# Shaping a minibinder against lumazine synthase

The target is 6,7-dimethyl-8-ribityllumazine synthase from Anaeromyxobacter dehalogenans.

Target sequence: MNVYEGSLVGTGLKAALVVARFNSLVTEQLLVGAADALRRHGVADGDVDVFRCPGTFELPAVLRRVVATGRYDAVVALGAVIRGGTPHFEYVSAEVTKGVAHVAMEAGCAVAMGVLTCDSMEQALERAGVKAGNKGAEAAAAAVEQANVLRAIARAPARKAE

Starting minibinder, 82 residues: GRAFLENILRYLEQNDVSEKDLLVIIRILLRYLDDDDDDVDDEDTRDYLREIIAVMKKKVKSHGFENNKEIMKKLKELEAKV

Predicted complex (target, then binder):
């Protein structure tokens, strides 16, 4: 069997981090984690661009434009949705997830989701570099791996028919 | 590490925070210190914590939160770790 997989080596990749400003206490920690993960996987600091948007709801629209530039091998969405007093939390979370997935399906590059959906600010901070890892770092590592999978697919040799 | 504390300090300097959110920040800082018992205990880390504590004390006083026993208890606990 022929196996095509992605390494975690980010050398030579160009990356974009798209980060929501709303809930900045959480999203800035996600950004730090993502940037650190890219560096640890060998992505040069000069090959990482950061794009800021107002809130997590705006992430899919900005992601679509960033992907459309064709400049990036890996793009990471960073945001936080924290349950408030409104019953619409689940719908907002689902719409953002659906929007990011739609962009990822149409993209020619890796698109990874580092969006926290949590019941409280405390839960979100725990997953943004305190006790439960950093969701931004996880998404960045996934984006590197995915970018390398996509490169392996593109480089796969055509098989001759008999 | 230090970027986490720097971001908290910047957030506190740029925003008014509720009693609830201030308590969340104090609890998270206490948990952060419990998880960073290795080589994170240096002078830069202590300087950021001292500055964070000073800003939080100013907010407690200016917003009238000093009657919140849980905030005052947790803030003292945080001070003791510096």
């Amino acid at each position: 069997m022929n196996v095509y997989e992605g390494s975690l080596v980010g050398t030579g990749l160009k990356a974009a981090l798209v980060v929501a400003r709303f809930n900045s206490l959480v999203t800035e920690q996600l950004l730090v984690g993502a940037a650190d993960a890219l560096r640890r996987h060998g992505v040069a600091d000069g090959d990482v661009d950061v794009f800021r948007c107002p809130g997590t709801f705006e992430l899919p629209a900005v992601l679509r434009r960033v992907v459309a530039t064709g400049r990036y091998d890996a793009v990471v969405a960073l945001g936080a949705v924290i349950r408030g007093g409104t019953p619409h939390f689940e719908y907002v979370s689902a719409e953002v997830t659906k929007g990011v997935a739609h962009v990822a399906m149409e993209a020619g590059c890796a698109v990874a989701m580092g969006v926290l959906t949590c019941d409280s600010m405390e839960q979100a901070l725990e997953r943004a570099g305190v006790k439960a890892g950093n969701k931004g770092a996880e998404a960045a590592a996934a984006a590197v791996e995915q970018a390398n999978v996509l490169r392996a697919i593109a480089r796969a040799p055509a098989r001759k028919a008999e | 590490g230090r970027a986490f504390l720097e971001n908290i300090l910047r957030y506190l300097e740029q925003n008014d925070v509720s009693e609830k959110d201030l308590l969340v920040i104090i609890r998270i800082l206490l948990r952060y210190l419990d998880d960073d018992d290795d080589d994170v205990d240096d002078e830069d880390t202590r300087d950021y914590l001292r500055e964070i504590i000073a800003v939080m004390k100013k907010k407690v006083k200016s917003h009238g939160f000093e009657n919140n026993k849980e905030i005052m208890k947790k803030l003292k606990e945080l001070e003791a770790k510096v």

The site has two parts. Binder helix 1 lies against a target helix carrying L25, Q29 and V32, and reaches V130 in a target loop. Binder helix 2 also meets target L25, then crosses the target's nonpolar M121 and L125 and acidic E122 and E126.

All structures and outcomes here come from comparing computed models, and none is measured. Each mutant is built on the working design, the best so far, and judged against it. Substitutions are always in the binder.

## The contact faces of helices 1 and 2

In terms of predicted binding, V24N, R27K and R31V make the binder far inferior to the starting design. Originally, binder V24 rests on target M121 and E122, binder R27 grazes E122, and binder R31 forms a salt bridge with target E126. The mutant cannot be placed reliably. Lost nonpolar packing and lost charge pairing are both plausible causes.

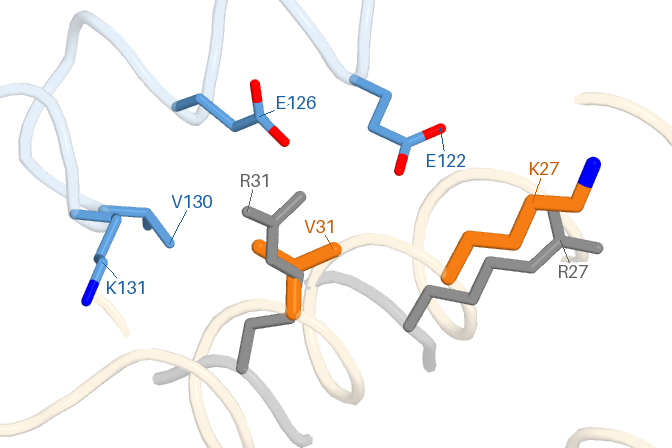
R31V and R27K near target E122, E126, V130 and K131, with old side chains gray, new ones orange and target residues blue. The close-ups each come from a single predicted structure, whose polar contacts are dashed; the text counts only contacts that most of the models share.

In our computational screen, Y11K with R27H is predicted to weaken binding sharply. The ring of binder Y11 covers target L25, and a flexible, charged lysine is probably a poor replacement. The mutant has no dependable pose, and R27H may share the blame.

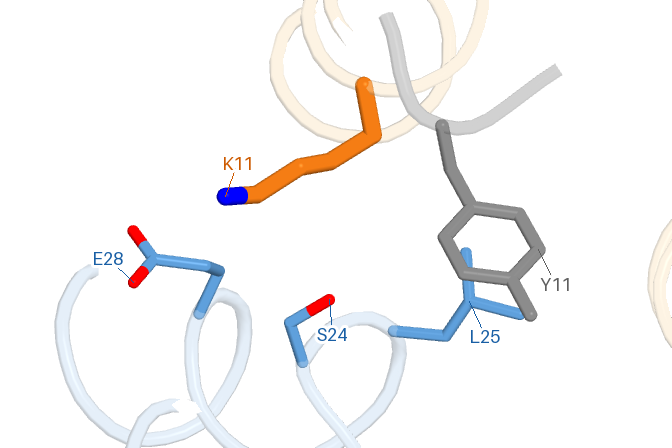
Y11K beside target S24, L25 and E28.

Introducing I25N is expected to lower binding. Binder I25 packs against target L25, whereas the mutant finds no clear placement. This single substitution suggests that the target leucine needs a nonpolar neighbor, since it offers an amide no side-chain hydrogen bond.

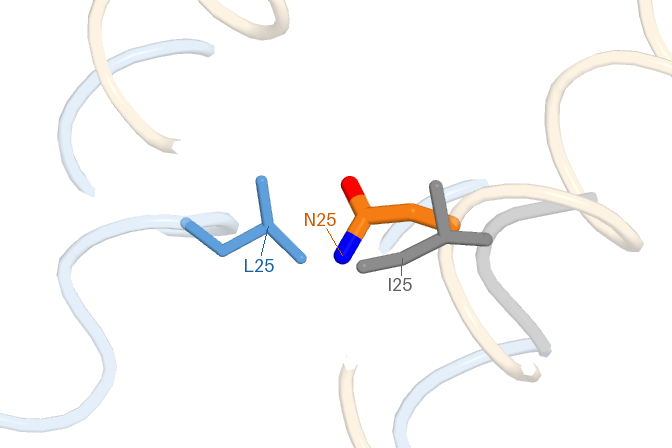
I25N opposite target L25.

The pair N7Y and R27H is predicted to be strongly unfavorable for binding. Binder N7 lies against target Q29 and hydrogen-bonds to it. Tyrosine may be too bulky here, although the mutant's pose is uncertain and R27H again confounds the comparison.

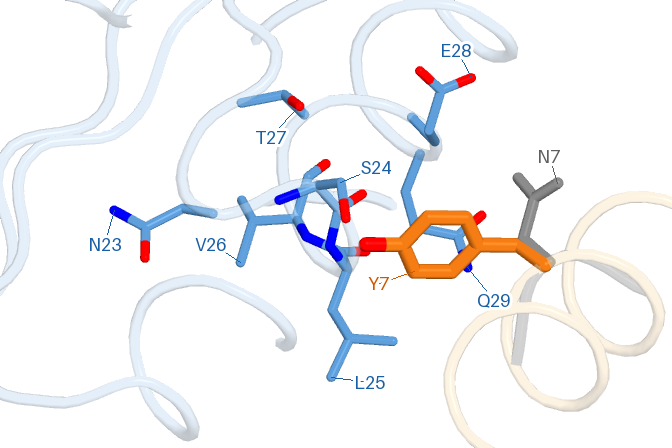
N7Y, with the mutant laid onto the earlier design's pose, beside target N23 through Q29.

The mutant carrying N7T and I25V likely binds more tightly, according to the models, and becomes the working design. Binder T7 gives up the hydrogen bond but packs against target E28 and Q29, while binder V25 keeps the nonpolar contact with target L25. Elsewhere, binder Y11 reaches target S24, binder R27 forms a salt bridge with target E122, and binder A3 eases off target V32. The compact, branched side chains may let the helices settle differently, but neither earns the credit alone.

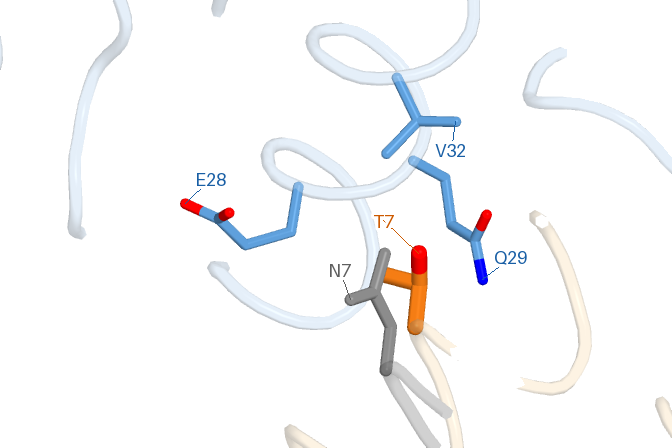
N7T among target E28, Q29 and V32.

## Contacts around the target loop

With F4Q, R10W and Y11M in place, predicted binding is much weaker than for the working design. Binder F4 packs against target Q29, G129 and V130 and makes a backbone hydrogen bond to Q29. Binder Y11 covers target S24 and L25, while binder R10 only skims target V32. No reliable complex emerges for the mutant, plausibly because the aromatic surfaces at positions 4 and 11 are gone.

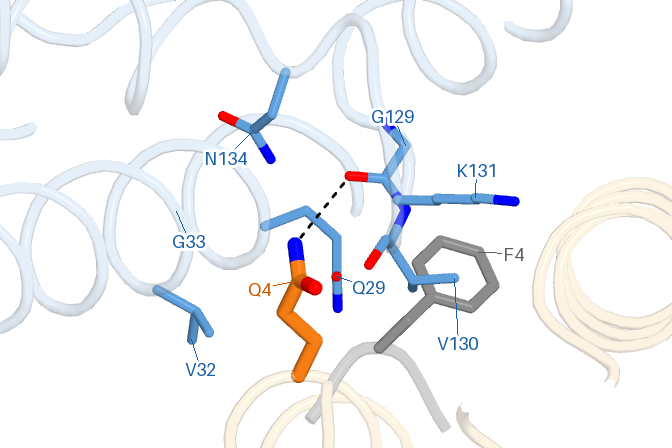
F4Q with target Q29, V32, G33, G129, V130, K131 and N134.

For modelled binding, R27I, I28V and R31I make the binder far inferior to the working design. Binder R27 and R31 pair with target E122 and E126 respectively, R31 also leans on target K131, and binder I28 sits on target L125 and V130. The mutant's placement is unresolved. Setting isoleucines opposite the glutamates may be the main cost, and the effect of I28V cannot be separated out.

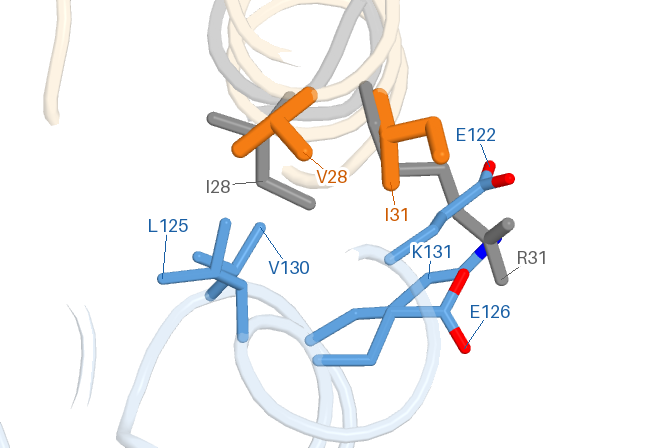
I28V and R31I near target E122, L125, E126, V130 and K131.

In the screen, V24T, I28L and R31F are predicted to weaken binding greatly, leaving no trustworthy pose. Threonine brings a hydroxyl to the contact with target M121, leucine changes the branching against target L125 and V130, and phenylalanine removes the polar partner of target E126. Any of these could contribute.

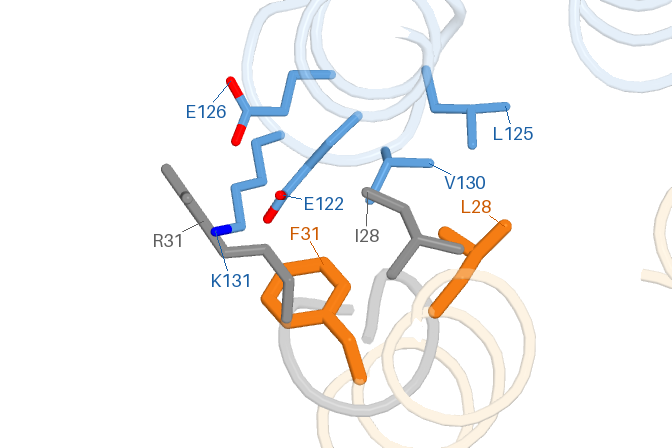
I28L and R31F near target E122, L125, E126, V130 and K131.

## Helix 1 along target Q29 and V32

Introducing A3V and R10Y is expected to lower binding. Binder A3 only brushes target Q29 and V32, and V3 makes fuller contact with V32. Binder Y10 has no lasting contact, whereas R10 at least grazes that valine. These contacts do not explain the loss.

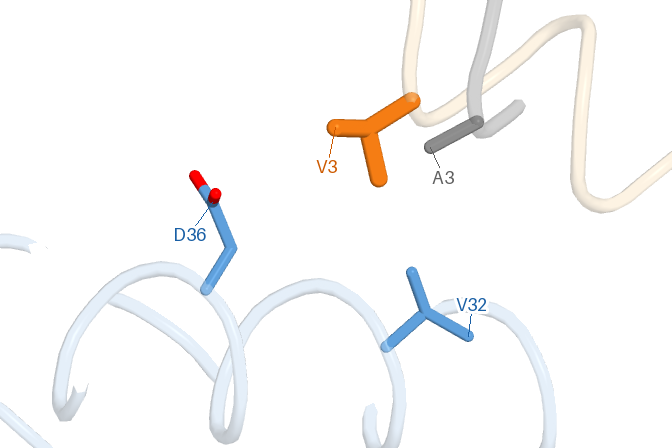
A3V beside target V32 and D36.

T7L with Y11H is computed to be unfavorable for binding. Binder L7 keeps target Q29 and trades target E28 for V32. Binder H11 stays on target L25 but loses S24, and the salt bridge from binder D35 to target K131 disappears. A smaller ring at position 11, or a shift caused by the larger leucine, may be responsible.

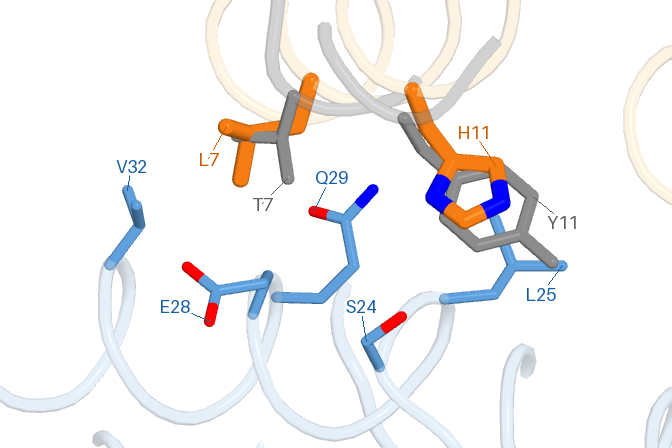
T7L and Y11H along target S24, L25, E28, Q29 and V32.

The mutant with T7A and D35R is predicted to bind more loosely than the working design. Binder A7 hardly reaches target Q29 and V32, giving up threonine's packing on target E28 and Q29. Binder R35 still touches target K131, but like charges replace the salt bridge. Either loss could matter.

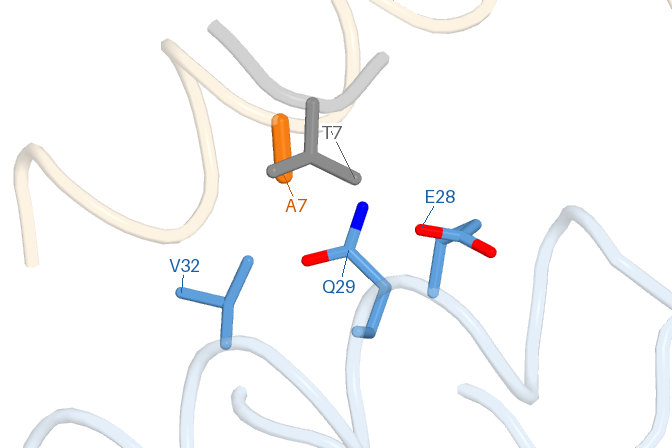
T7A facing target E28, Q29 and V32.

With A3L in place, predicted binding is much stronger, and this mutant becomes the working design. Where alanine makes only glancing contact, binder L3 packs against target V32 and D36. Binder T7 now also meets V32, and binder Y11 hydrogen-bonds to target S24. Here the gain belongs to one substitution. Leucine probably succeeds through reach, since the shorter valine tried earlier engages only target V32.

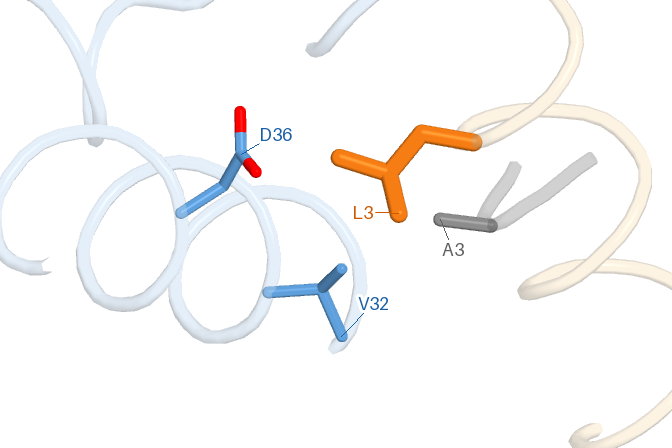
A3L beside target V32 and D36.

## Around target L25, M121 and E122

As modelled, V24L, R27N and R31Q make the binder far inferior to the working design, with no credible placement on the target. The shorter, neutral amides cannot reproduce the arginines' salt bridges to target E122 and E126. Leucine may also crowd the spot where binder V24 meets target M121 and E122.

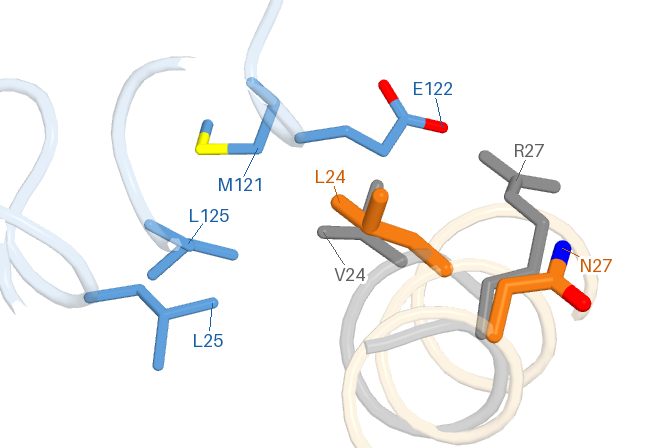
V24L and R27N near target L25, M121, E122 and L125.

In our screen, T7N, V24A and V25I are predicted to weaken binding severely. Binder N7 keeps target Q29 but loses V32, binder A24 keeps target M121 but loses E122, and binder I25 stays on target L25. Helix 1 also loses the contact from L3 to target D36, along with F4's backbone hydrogen bond to target Q29 and its packing on target G129. New packing by binder R27 and I28, on target E122 and E126 respectively, apparently cannot compensate. This mutant reverses the earlier beneficial pair, though V24A may add to the damage.

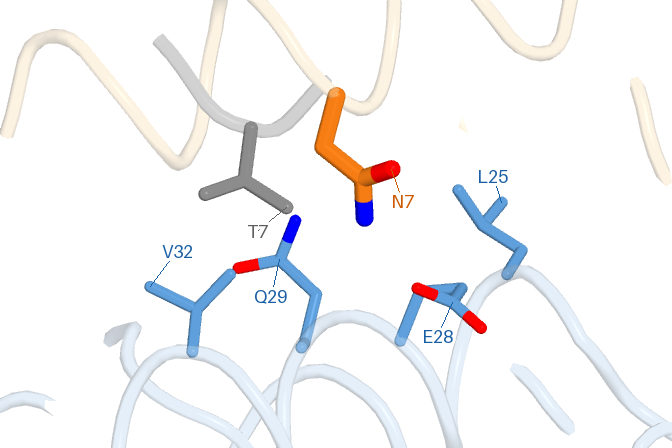
T7N with target L25, E28, Q29 and V32.

Introducing D21N, E43P and I53V is expected to leave binding about the same, so they are not kept. Binder D21 skims target L25 and M121, while N21 settles onto L25, and binder I28 gains contact with target E126. Positions 43 and 53, in binder helix 3, have no persistent target contact before or after. Added contacts need not bring a net gain.

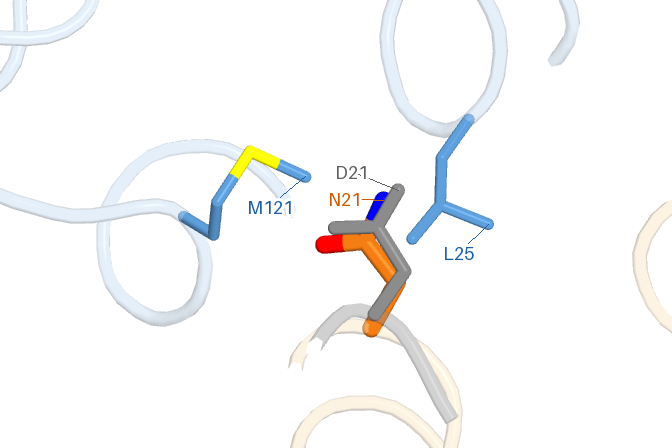
D21N near target L25 and M121.

## Helix 2 and positions outside the interface

The combination of I8L, I28V and E77R is predicted to be favorable for binding, and all three enter the working design. Binder V28 retains target L125 and V130 and adds E122. Binder position 8 still only grazes target L25 and Q29, and position 77 stays out of steady contact. I28V makes the most visible local change, but it is not tested alone. Binder Y11 also gains a hydrogen bond to the backbone of target L25. Since valine is acceptable here, the earlier loss with I28V more likely comes from the accompanying R27I and R31I.

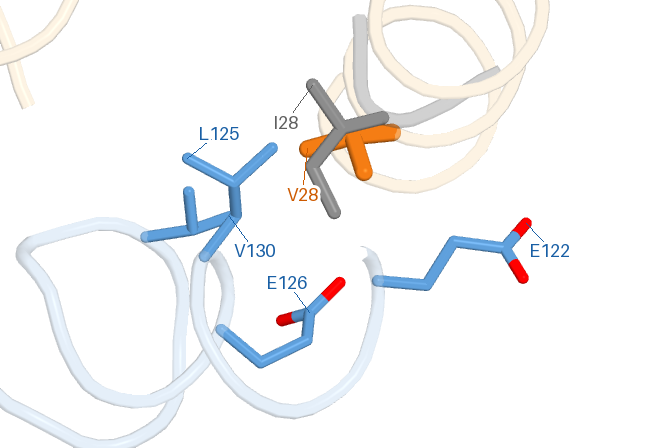
I28V among target E122, L125, E126 and V130.

The mutant with K20A and D42E is likely on par with the working design in computed binding, and is not carried forward. Neither binder position holds a contact with the target before or after, which fits the outcome.

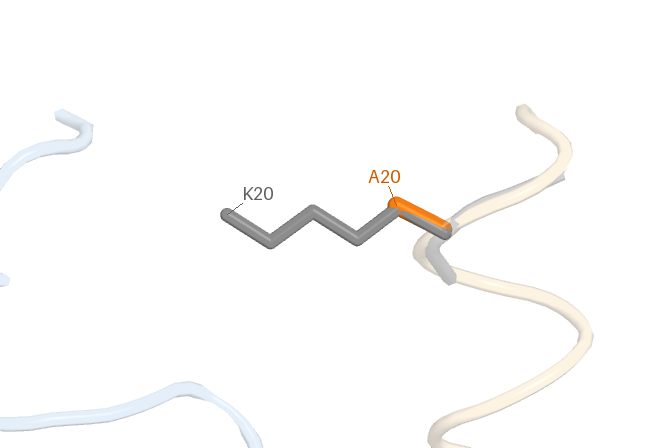
K20A, with no target residue close enough to be drawn.

With R31H in place, predicted binding is about the same, and the working design keeps arginine. Binder H31 replaces the salt bridge to target E126 with a hydrogen bond, and adds a backbone hydrogen bond to target K131. A suitable polar contact can apparently stand in for the charge pair.

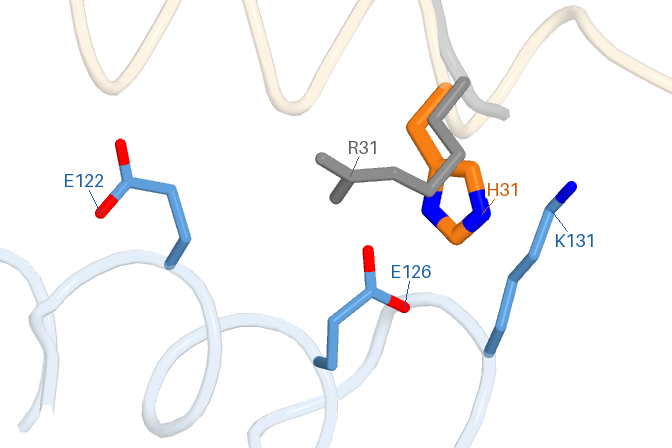
R31H near target E122, E126 and K131.

## The whole interface

The best design carries A3L, N7T, I8L, I25V, I28V and E77R. It is predicted to bind far better than the starting design, and its interface is modelled with confidence.

Final sequence: GRLFLETLLRYLEQNDVSEKDLLVVIRVLLRYLDDDDDDVDDEDTRDYLREIIAVMKKKVKSHGFENNKEIMKKLKRLEAKV

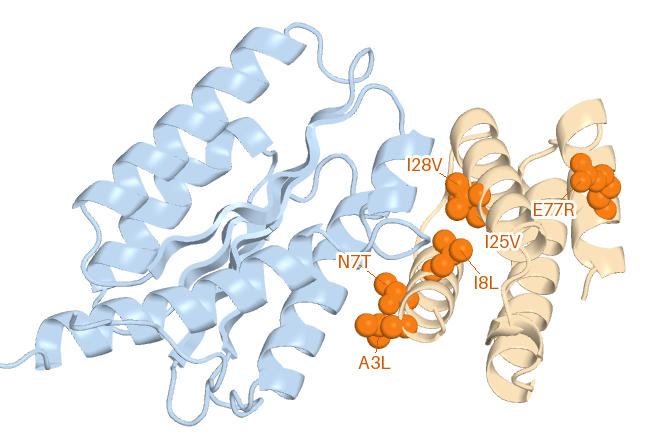
The final complex, with the target pale blue, the binder pale orange and side chains that differ from the start as orange spheres.

On binder helix 1, the predictions favor a nonpolar side chain at position 3 long enough to reach target V32 and D36, with leucine giving the clearest single gain. They favor aromatic F4 against target Q29, G129 and V130, and compact T7 against target Q29 and V32. Binder Y11 supplies both packing and hydrogen bonding around target S24 and L25.

On helix 2, they favor small, branched nonpolar residues: V24 on target M121 and E122, V25 on target L25, and V28 on target E122, L125 and V130. Beside these belong partners for the target's acids, R27 for E122 and arginine or histidine at 31 for E126. Binder Y32 and D35 complete the edge against target V130 and K131.

The predictions argue most directly against a polar amide at binder position 25. Less certainly, because the substitutions come in groups, they discourage replacing F4, Y11 or V24, putting a bulky or very small residue at 7, placing positive charge at 35, or stripping the arginines from 27 and 31 together.